The target was a DUF695 domain-containing protein from a Hyphomicrobiaceae bacterium. The site lay mainly on two helical stretches and their adjoining loops, where hydrophobic side chains sat among acidic and basic ones. The binder was a nanobody, with residues numbered sequentially along each chain rather than by an antibody scheme. All structures and binding effects described here came from prediction, and none was measured in a laboratory.

Target sequence: MSTDWTHQLVIQFDDESGTALDDVIEFEDELMELLDGVAEVEGHDTGTGTASIIILTDRPKKLWERLEPIVEEADSKGLQPVAAAFCEIEDDEYEVLWPSDFEGEFSMM

Starting nanobody sequence: QVQLAESGGGLVQAGGSLRLSCAASGRTYLLLSMGWFRQAPGKERDFVAGIDLYDEIPYYADSVKGRFTITRDNYKNTLYLQMDSLKPEDTAVYYCKGAQSTDLFSSRGEVWGQGTLVTVSS

Computed backbone of the complex, before any changes:
Amino acid sequence: MSTDWTHQLVIQFDDESGTALDDVIEFEDELMELLDGVAEVEGHDTGTGTASIIILTDRPKKLWERLEPIVEEADSKGLQPVAAAFCEIEDDEYEVLWPSDFEGEFSMM
Amino acid sequence: QVQLAESGGGLVQAGGSLRLSCAASGRTYLLLSMGWFRQAPGKERDFVAGIDLYDEIPYYADSVKGRFTITRDNYKNTLYLQMDSLKPEDTAVYYCKGAQSTDLFSSRGEVWGQGTLVTVSS
């Protein structure tokens, strides 16, 4: 397996209540199993009212196409995804992939 | 859960063609590979053709390379095997397989169809 990934894909969840992190981590573990050999789930990060899963990949747009139905399924079960975005490794300018009507700048703060 | 159902088998003369279909249903987005295996009477199940559903790269057993083509219709969740220049030794029950790994030989989340019989007469 190559460890020279080029991009990160970030899936961000609402956690204004402060009670979502355990569920986000459980979902992270599910993604880690699903993506074995395809991408590397690096971990999660917490911001003000948010929790984010960070996935390393060479093809963030293609990865999101595969993950979107799984994330929608998690949403239907109460895990509140709010955005998916990507950037090059070591870059801090994210491009938002989802939702299509996203406004403003994406931030993990 | 994922389910697979094959169709398109039948009787054909040597040199002829057939197209097999494998319809996938359920949580099909979990599959990372799909492909075809075949089993002739009294033989082990052998690999025929596969496709990595993430990279979309097809690959083939040497015995069918250049004669068989694997393709996928993303909208219908259906895998196809176009079989041309058929030989009597291609006679077998053909099985569709899916796996939750890019390695089609993985047992992770593996699922098989019921099989469809192809008979090639000389």

In the starting model, the binder's CDR1 placed Arg27 in a salt bridge with target Glu73, Tyr29 against target Pro69 and Ile70, and Leu30 against Ile70. In CDR2, Tyr54 lay among target Val38, Arg59, Lys62, Leu63 and Arg66, while Asp55 paired with Arg59. Arg108 in CDR3 paired with target Asp36, and framework Arg72 sat near the like-charged target Arg66. This design was the initial baseline, meaning the best so far, from which each mutant was made and against which it was compared.

The first mutant combined Y54Q and D55W in CDR2, and its predicted binding was reduced. Binder Tyr54 had rested against target Val38, Leu63 and the long side chains of Arg59, Lys62 and Arg66, with a backbone hydrogen bond to Lys62. Glutamine offered no ring for that surface, and tryptophan could not reproduce Asp55's salt bridge to Arg59. The mutant had no reliable docking position, and either loss could have been responsible.

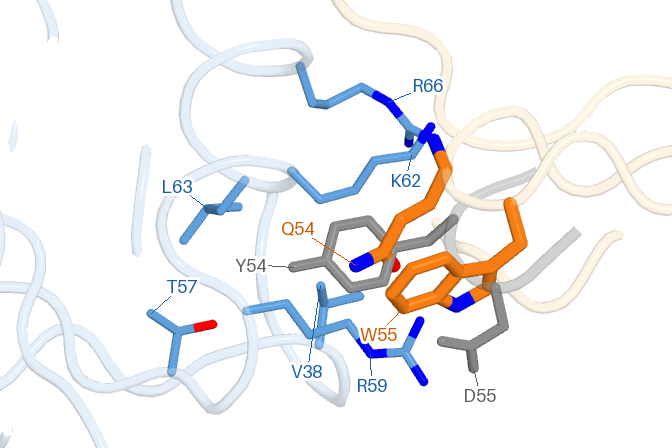
Y54Q and D55W near target Val38, Arg59, Lys62, Leu63 and Arg66, with old side chains in gray, new ones in orange and target residues in blue. Here and below, any dashes link polar atoms that lie close in one sampled model; only those that persist from model to model count as bonds in the text.

Pairing L32R in CDR1 with Y54S was predicted to be deleterious. Binder Leu32 had only grazed target Leu34 and Val38, and arginine brought a charge toward those nonpolar side chains. Serine removed nearly all of Tyr54's packing surface. Both were plausible liabilities, though the complex was too uncertain to show new contacts.

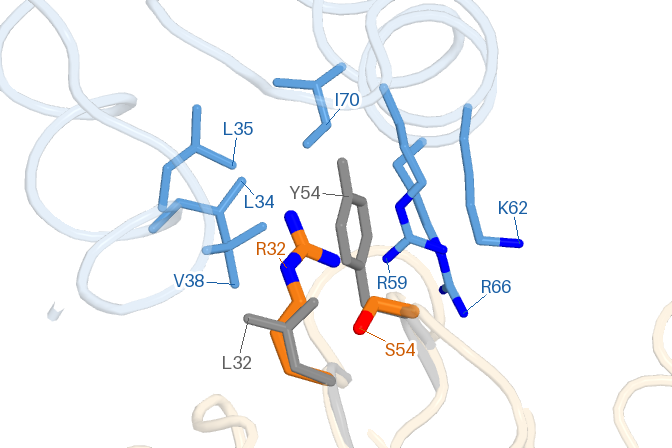
Y54S and L32R overlaid on the baseline pose, with target Leu34, Val38, Arg59, Lys62 and Arg66.

With L53V alone, in CDR2, predicted affinity decreased. Binder Leu53 had made only marginal contact with target Arg66, yet the shorter, branched valine left the nanobody without a well-defined placement. So small a contact did not explain the result.

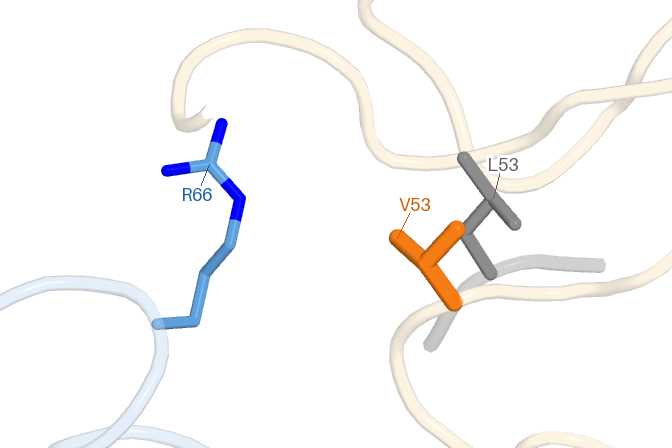
L53V beside target Arg66.

L53W, at the same position, was computed to be unfavorable. It replaced leucine's light touch on target Arg66 with a bulky indole, and no trustworthy binding mode emerged. Since both a smaller and a larger residue had fared worse, CDR2 may have been sensitive to shape here in this baseline.

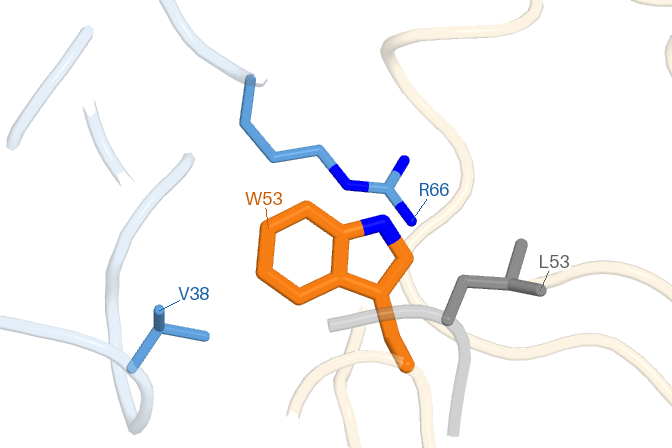
L53W overlaid on the baseline pose, with target Val38 and Arg66.

The double swap L53A and D55S was predicted to weaken binding. Alanine trimmed away the side chain that had approached target Arg66, while serine removed the negative charge that had paired with target Arg59. Losing an acid beside this basic helix was a reasonable suspect, but the docking was unresolved and the swaps could not be separated.

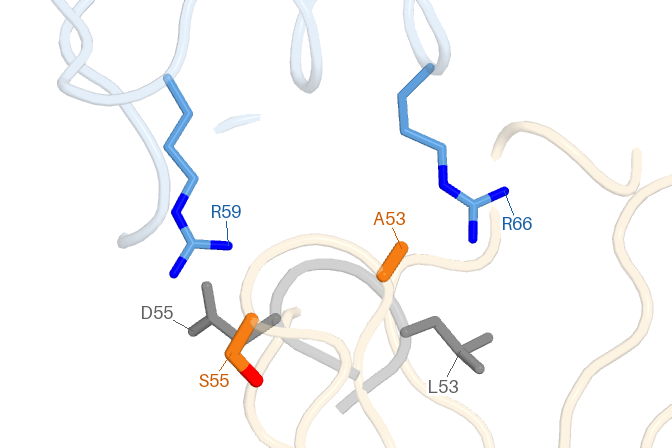
L53A and D55S with target Arg59 and Arg66.

Y29N in CDR1 together with E56L in CDR2 reduced predicted binding. Binder Tyr29 had covered target Pro69 and Ile70 and hydrogen-bonded to Glu73, a span that asparagine was probably too short to match. Binder Glu56 had only brushed target Lys62, although leucine also removed a complementary charge there. The model could not place this mutant with confidence.

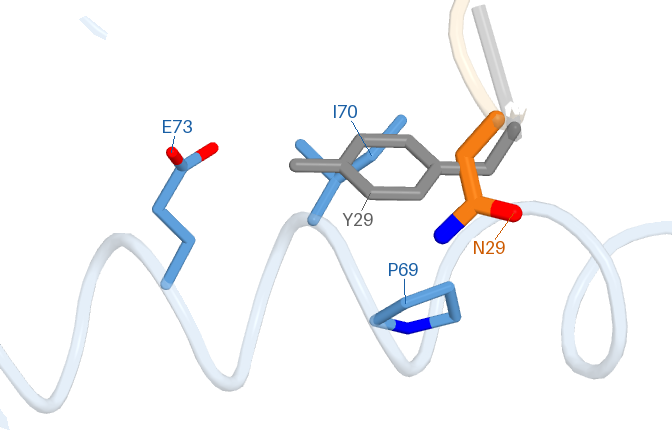
Y29N overlaid on the baseline pose, with target Pro69, Ile70 and Glu73.

Predicted affinity decreased for the mutant carrying L32V and the CDR3 swap R108N. Valine shortened a binder side chain that had scarcely reached target Leu34 and Val38. Asparagine, short and neutral, could not keep Arg108's salt bridge with target Asp36. The latter was the more obvious chemical loss, but no dependable complex was available to confirm it.

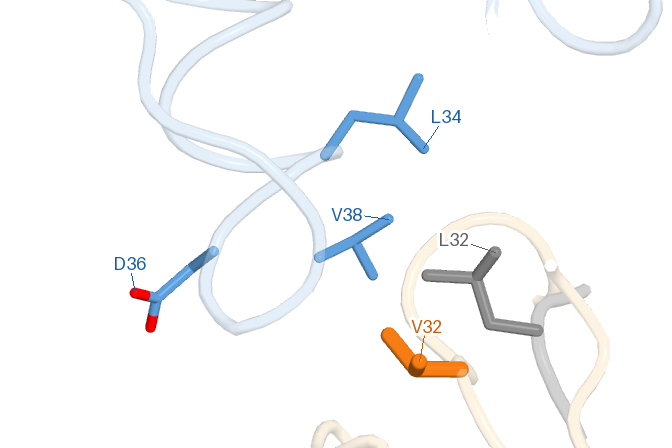
L32V near target Leu34, Asp36 and Val38.

R108S on its own was predicted to be deleterious. The salt bridge to target Asp36 was no longer possible, and the nanobody's position became uncertain. Serine lacked both arginine's charge and its reach, and this swap did not distinguish which mattered more.

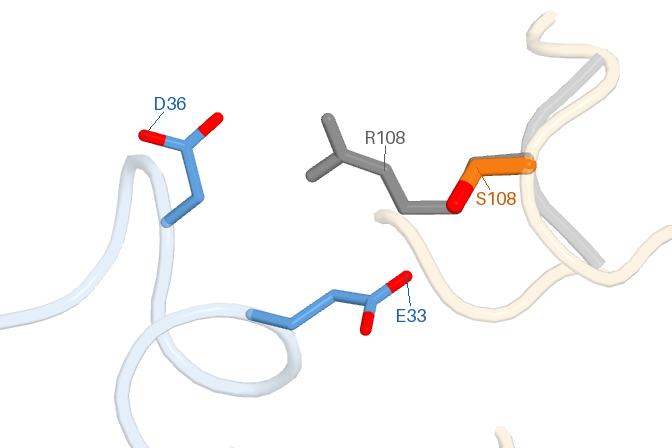
R108S with target Glu33 and Asp36.

A CDR2 mutant with Y54N and E56S was computed to be unfavorable. Asparagine replaced the binder's broad aromatic contact along target Arg59, Lys62, Leu63 and Arg66 with a small amide, and serine removed the acid near Lys62. No convincing arrangement was found, consistent with the other mutants that lacked Tyr54.

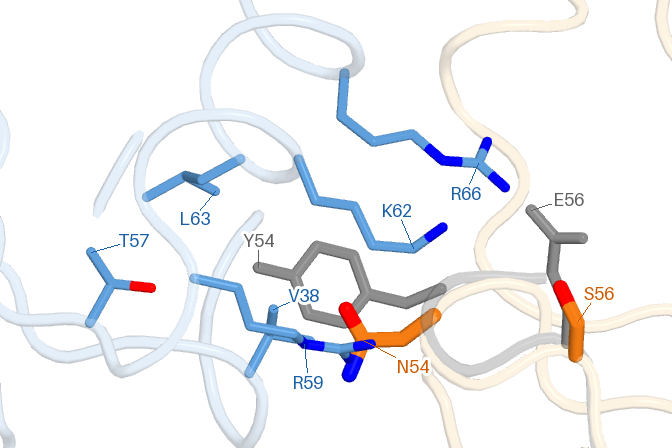
Y54N and E56S overlaid on the baseline pose, with target Val38, Arg59, Lys62, Leu63 and Arg66.

When L53V was combined with E56D, predicted binding was reduced. The original binder residues had only skimmed target Arg66 and Lys62, respectively, and both swaps shortened a side chain while preserving its character. The docking was again unreliable. L53V alone had done the same, so little could be inferred about aspartate.

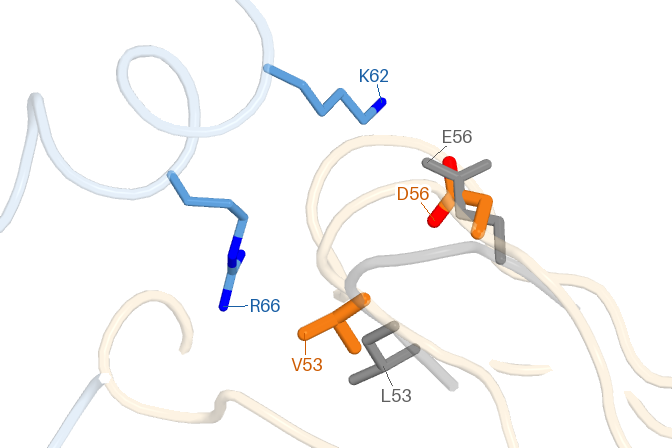
E56D and L53V with target Lys62 and Arg66.

The single swap Y54R was predicted to weaken binding. It exchanged the binder's ring for a flexible, positive side chain amid target Arg59, Lys62 and Arg66, and the complex lost its definition. Charge repulsion and poorer packing against Val38 and Leu63 were both plausible causes. With no accompanying swap, the result tied the loss directly to position 54.

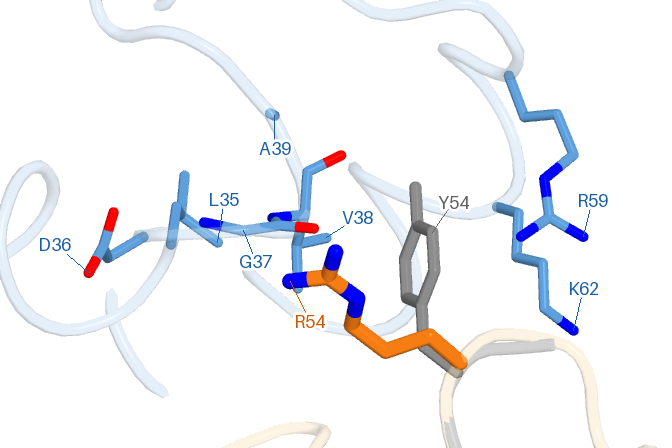
Y54R overlaid on the baseline pose, with target Leu35, Asp36, Val38, Arg59 and Lys62.

L30F in CDR1 with R108K in CDR3 was predicted to be beneficial. Binder Leu30 had contacted target Ile70, whereas the larger Phe30 reached both Ile70 and Leu34, linking hydrophobic residues on the two helices. Lys108 gave up the salt bridge to target Asp36 and instead lay against Glu33, hydrogen-bonding to its backbone. That salt bridge was therefore dispensable in this setting, although neither swap could be credited alone. The mutant became the baseline.

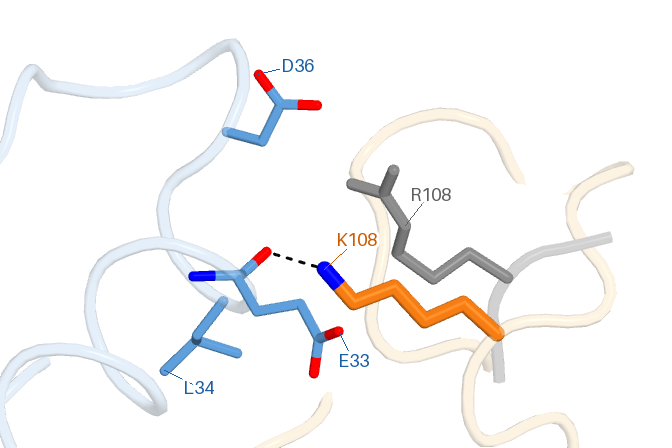
R108K with target Glu33, Leu34 and Asp36.

Adding Y29W and L32R in CDR1 was computed to be strongly unfavorable. In this baseline, binder Tyr29 lay against target Pro69, Ile70 and Glu73 and hydrogen-bonded to Glu73, while Leu32 contacted target Leu34 and Arg66. Tryptophan lacked the tyrosine hydroxyl, and arginine put a positive charge near Arg66. Either might have explained why no credible pose remained, and the baseline was kept.

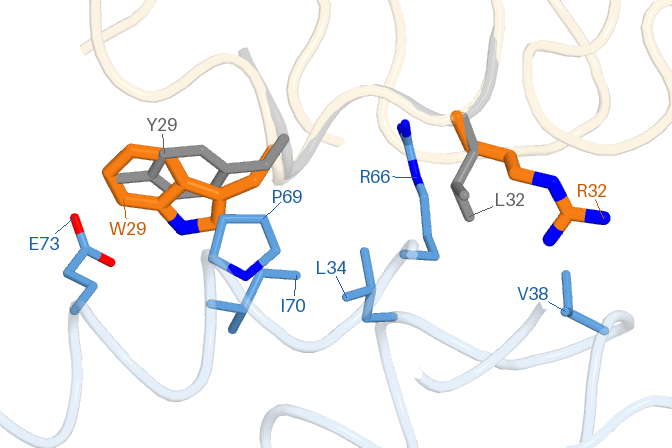
Y29W and L32R overlaid on the baseline pose, with target Leu34, Arg66, Pro69, Ile70 and Glu73.

Predicted affinity increased with L104P and K108Q, both in CDR3. Binder position 104 made no persistent target contact as either leucine or proline, so any contribution from it may have come through loop shape. Gln108 kept the hydrogen bond to the backbone of target Glu33, though not lysine's packing there. Elsewhere, binder Asp55 gained a salt bridge with target Lys62. Position 108 evidently could do without a charge, suggesting that a long hydrogen-bond donor was enough. Both swaps were carried forward.

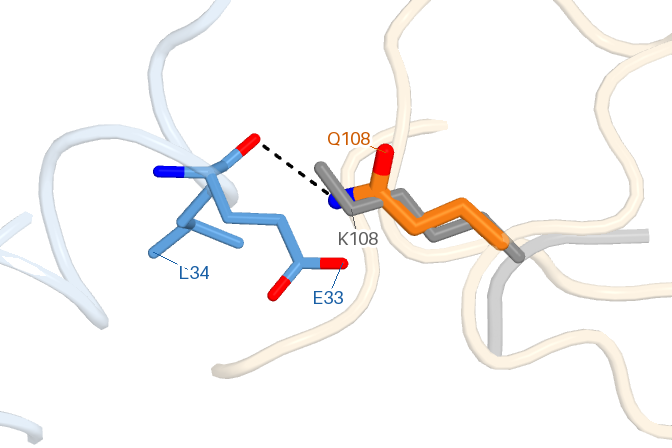
K108Q with target Glu33 and Leu34.

The combination of L32F and L53V was predicted to strengthen binding. The nanobody shifted on the target, and Phe32 kept none of Leu32's steady contacts with target Leu34 and Arg66. Val53 made a backbone hydrogen bond to Arg66, where Leu53 had made no lasting contact. Binder Phe30 gained packing and a backbone hydrogen bond with Arg66, and Thr28 met target Leu34. Binder Tyr29 left target Pro69 and Ile70, while Arg27 no longer sat near the like-charged target Lys77.

Because L53V had been unfavorable in the starting design, its effect appeared to depend on Phe32, the earlier accepted swaps or the shifted pose. The pair entered the baseline together.

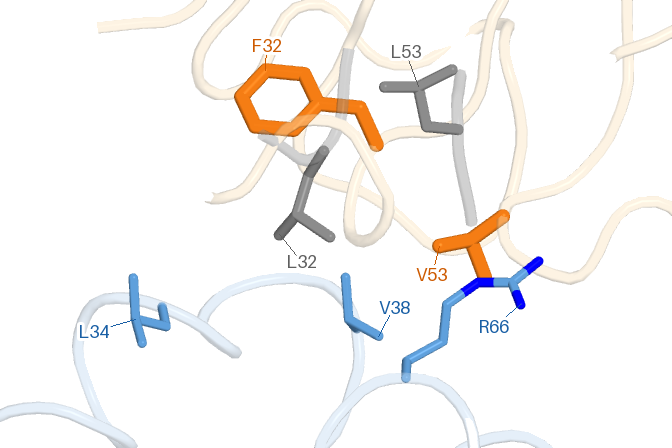
L32F and L53V with target Leu34, Val38 and Arg66.

With P58L in CDR2, predicted binding was improved. Neither proline nor leucine at this binder position consistently touched the target, but binder Asp52 gained a salt bridge with target Arg59. Removing proline's backbone constraint may have let the loop present that acid better, which would make the benefit indirect. The swap was retained.

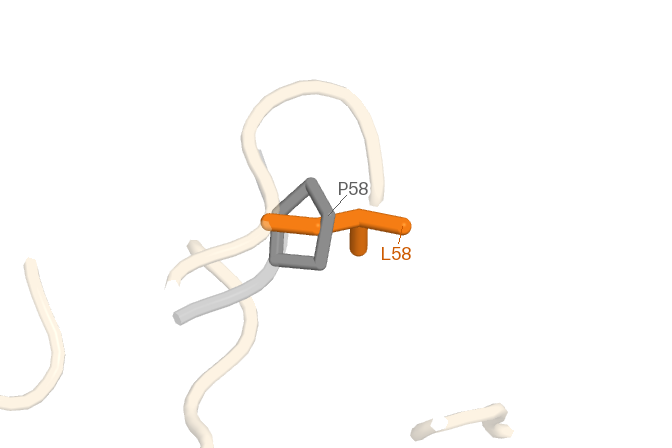
P58L, with no target residue close enough to be drawn.

R27L in CDR1 was predicted to be neutral. Binder Arg27 had begun in a salt bridge with target Glu73, but in this baseline it had no stable target contact, and leucine made none either. The position appeared to have left the interface, and the baseline kept arginine.

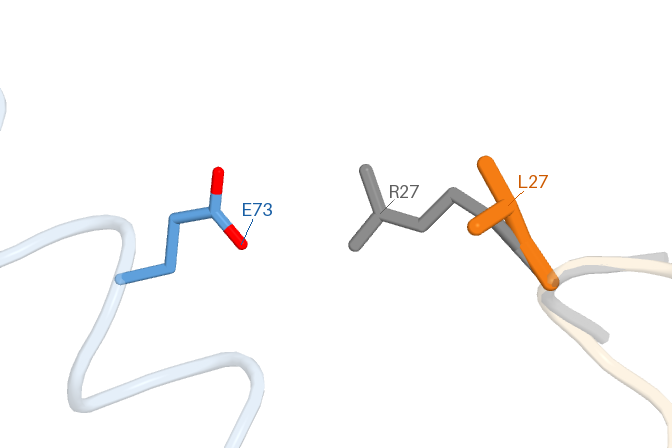
R27L with target Glu73.

For L31T in CDR1 with Y54W in CDR2, predicted affinity decreased sharply. Binder Leu31 had nestled against target Leu34, Leu35 and Arg66. Thr31 still touched Leu34 and hydrogen-bonded to its backbone, but no longer reached Leu35 or Arg66. Trp54 kept tyrosine's contacts with target Arg59, Lys62, Leu63 and Arg66 and added Val38.

Elsewhere, the binder lost the Asp52 salt bridge to target Arg59, the Gln100 hydrogen bond to the backbone of target Asp36, and the backbone pairing of Thr102 with target Gly37. Reduced hydrophobic filling at position 31, displacement by the larger ring, or both could have disturbed these contacts. Neither swap was kept.

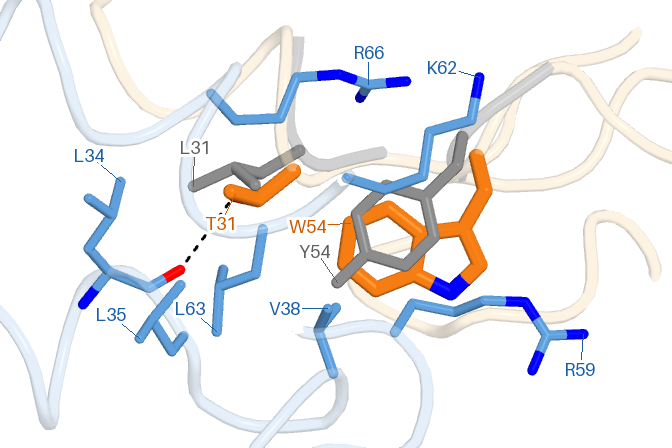
Y54W and L31T with target Leu34, Leu35, Val38, Arg59, Lys62, Leu63 and Arg66.

The best design overall was the baseline reached with P58L, which differed from the start by L30F, L32F, L53V, P58L, L104P and R108Q. Its predicted binding was greatly improved over the start, and its interface was modelled with confidence.

Final nanobody sequence: QVQLAESGGGLVQAGGSLRLSCAASGRTYFLFSMGWFRQAPGKERDFVAGIDVYDEILYYADSVKGRFTITRDNYKNTLYLQMDSLKPEDTAVYYCKGAQSTDPFSSQGEVWGQGTLVTVSS

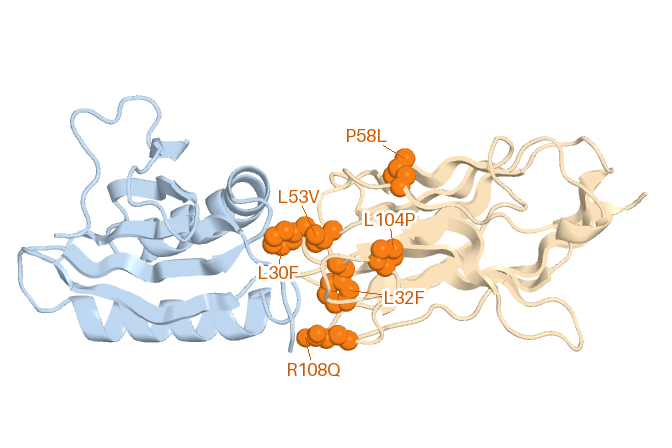
The whole final complex, with the target in pale blue, the binder in pale orange and side chains that differ from the start as orange spheres.

Taken together, the predictions favored hydrophobic CDR1 side chains between the target's helices, with binder Phe30 against Arg66 and Ile70, Leu31 against Leu34, Leu35 and Arg66, and Thr28 beside Leu34. In CDR2 they favored tyrosine at position 54, lying along target Arg59, Lys62, Leu63 and Arg66, with Val53 against Val38 and hydrogen-bonded through its backbone to Arg66. Acids complemented this basic face: in the final model, binder Asp52 and Glu56 paired with Arg59, and Asp55 with Arg66. CDR3 supplied hydrogen bonds, from Gln100 to the backbone of target Glu33, Leu34 and Asp36, from the Thr102 backbone to Gly37, and from Gln108 to Asp36. Phe32, Leu58 and Pro104 belonged to the favored design without steady contacts of their own.

The predictions argued against replacing Tyr54, especially with a positive charge, and against a short side chain at position 108. More tentatively, since these swaps came only in pairs, they disfavored arginine at position 32, threonine at 31 and removal of the CDR2 acids. Preferences depended on the surrounding design, as Val53 showed, and were best judged in the current pose.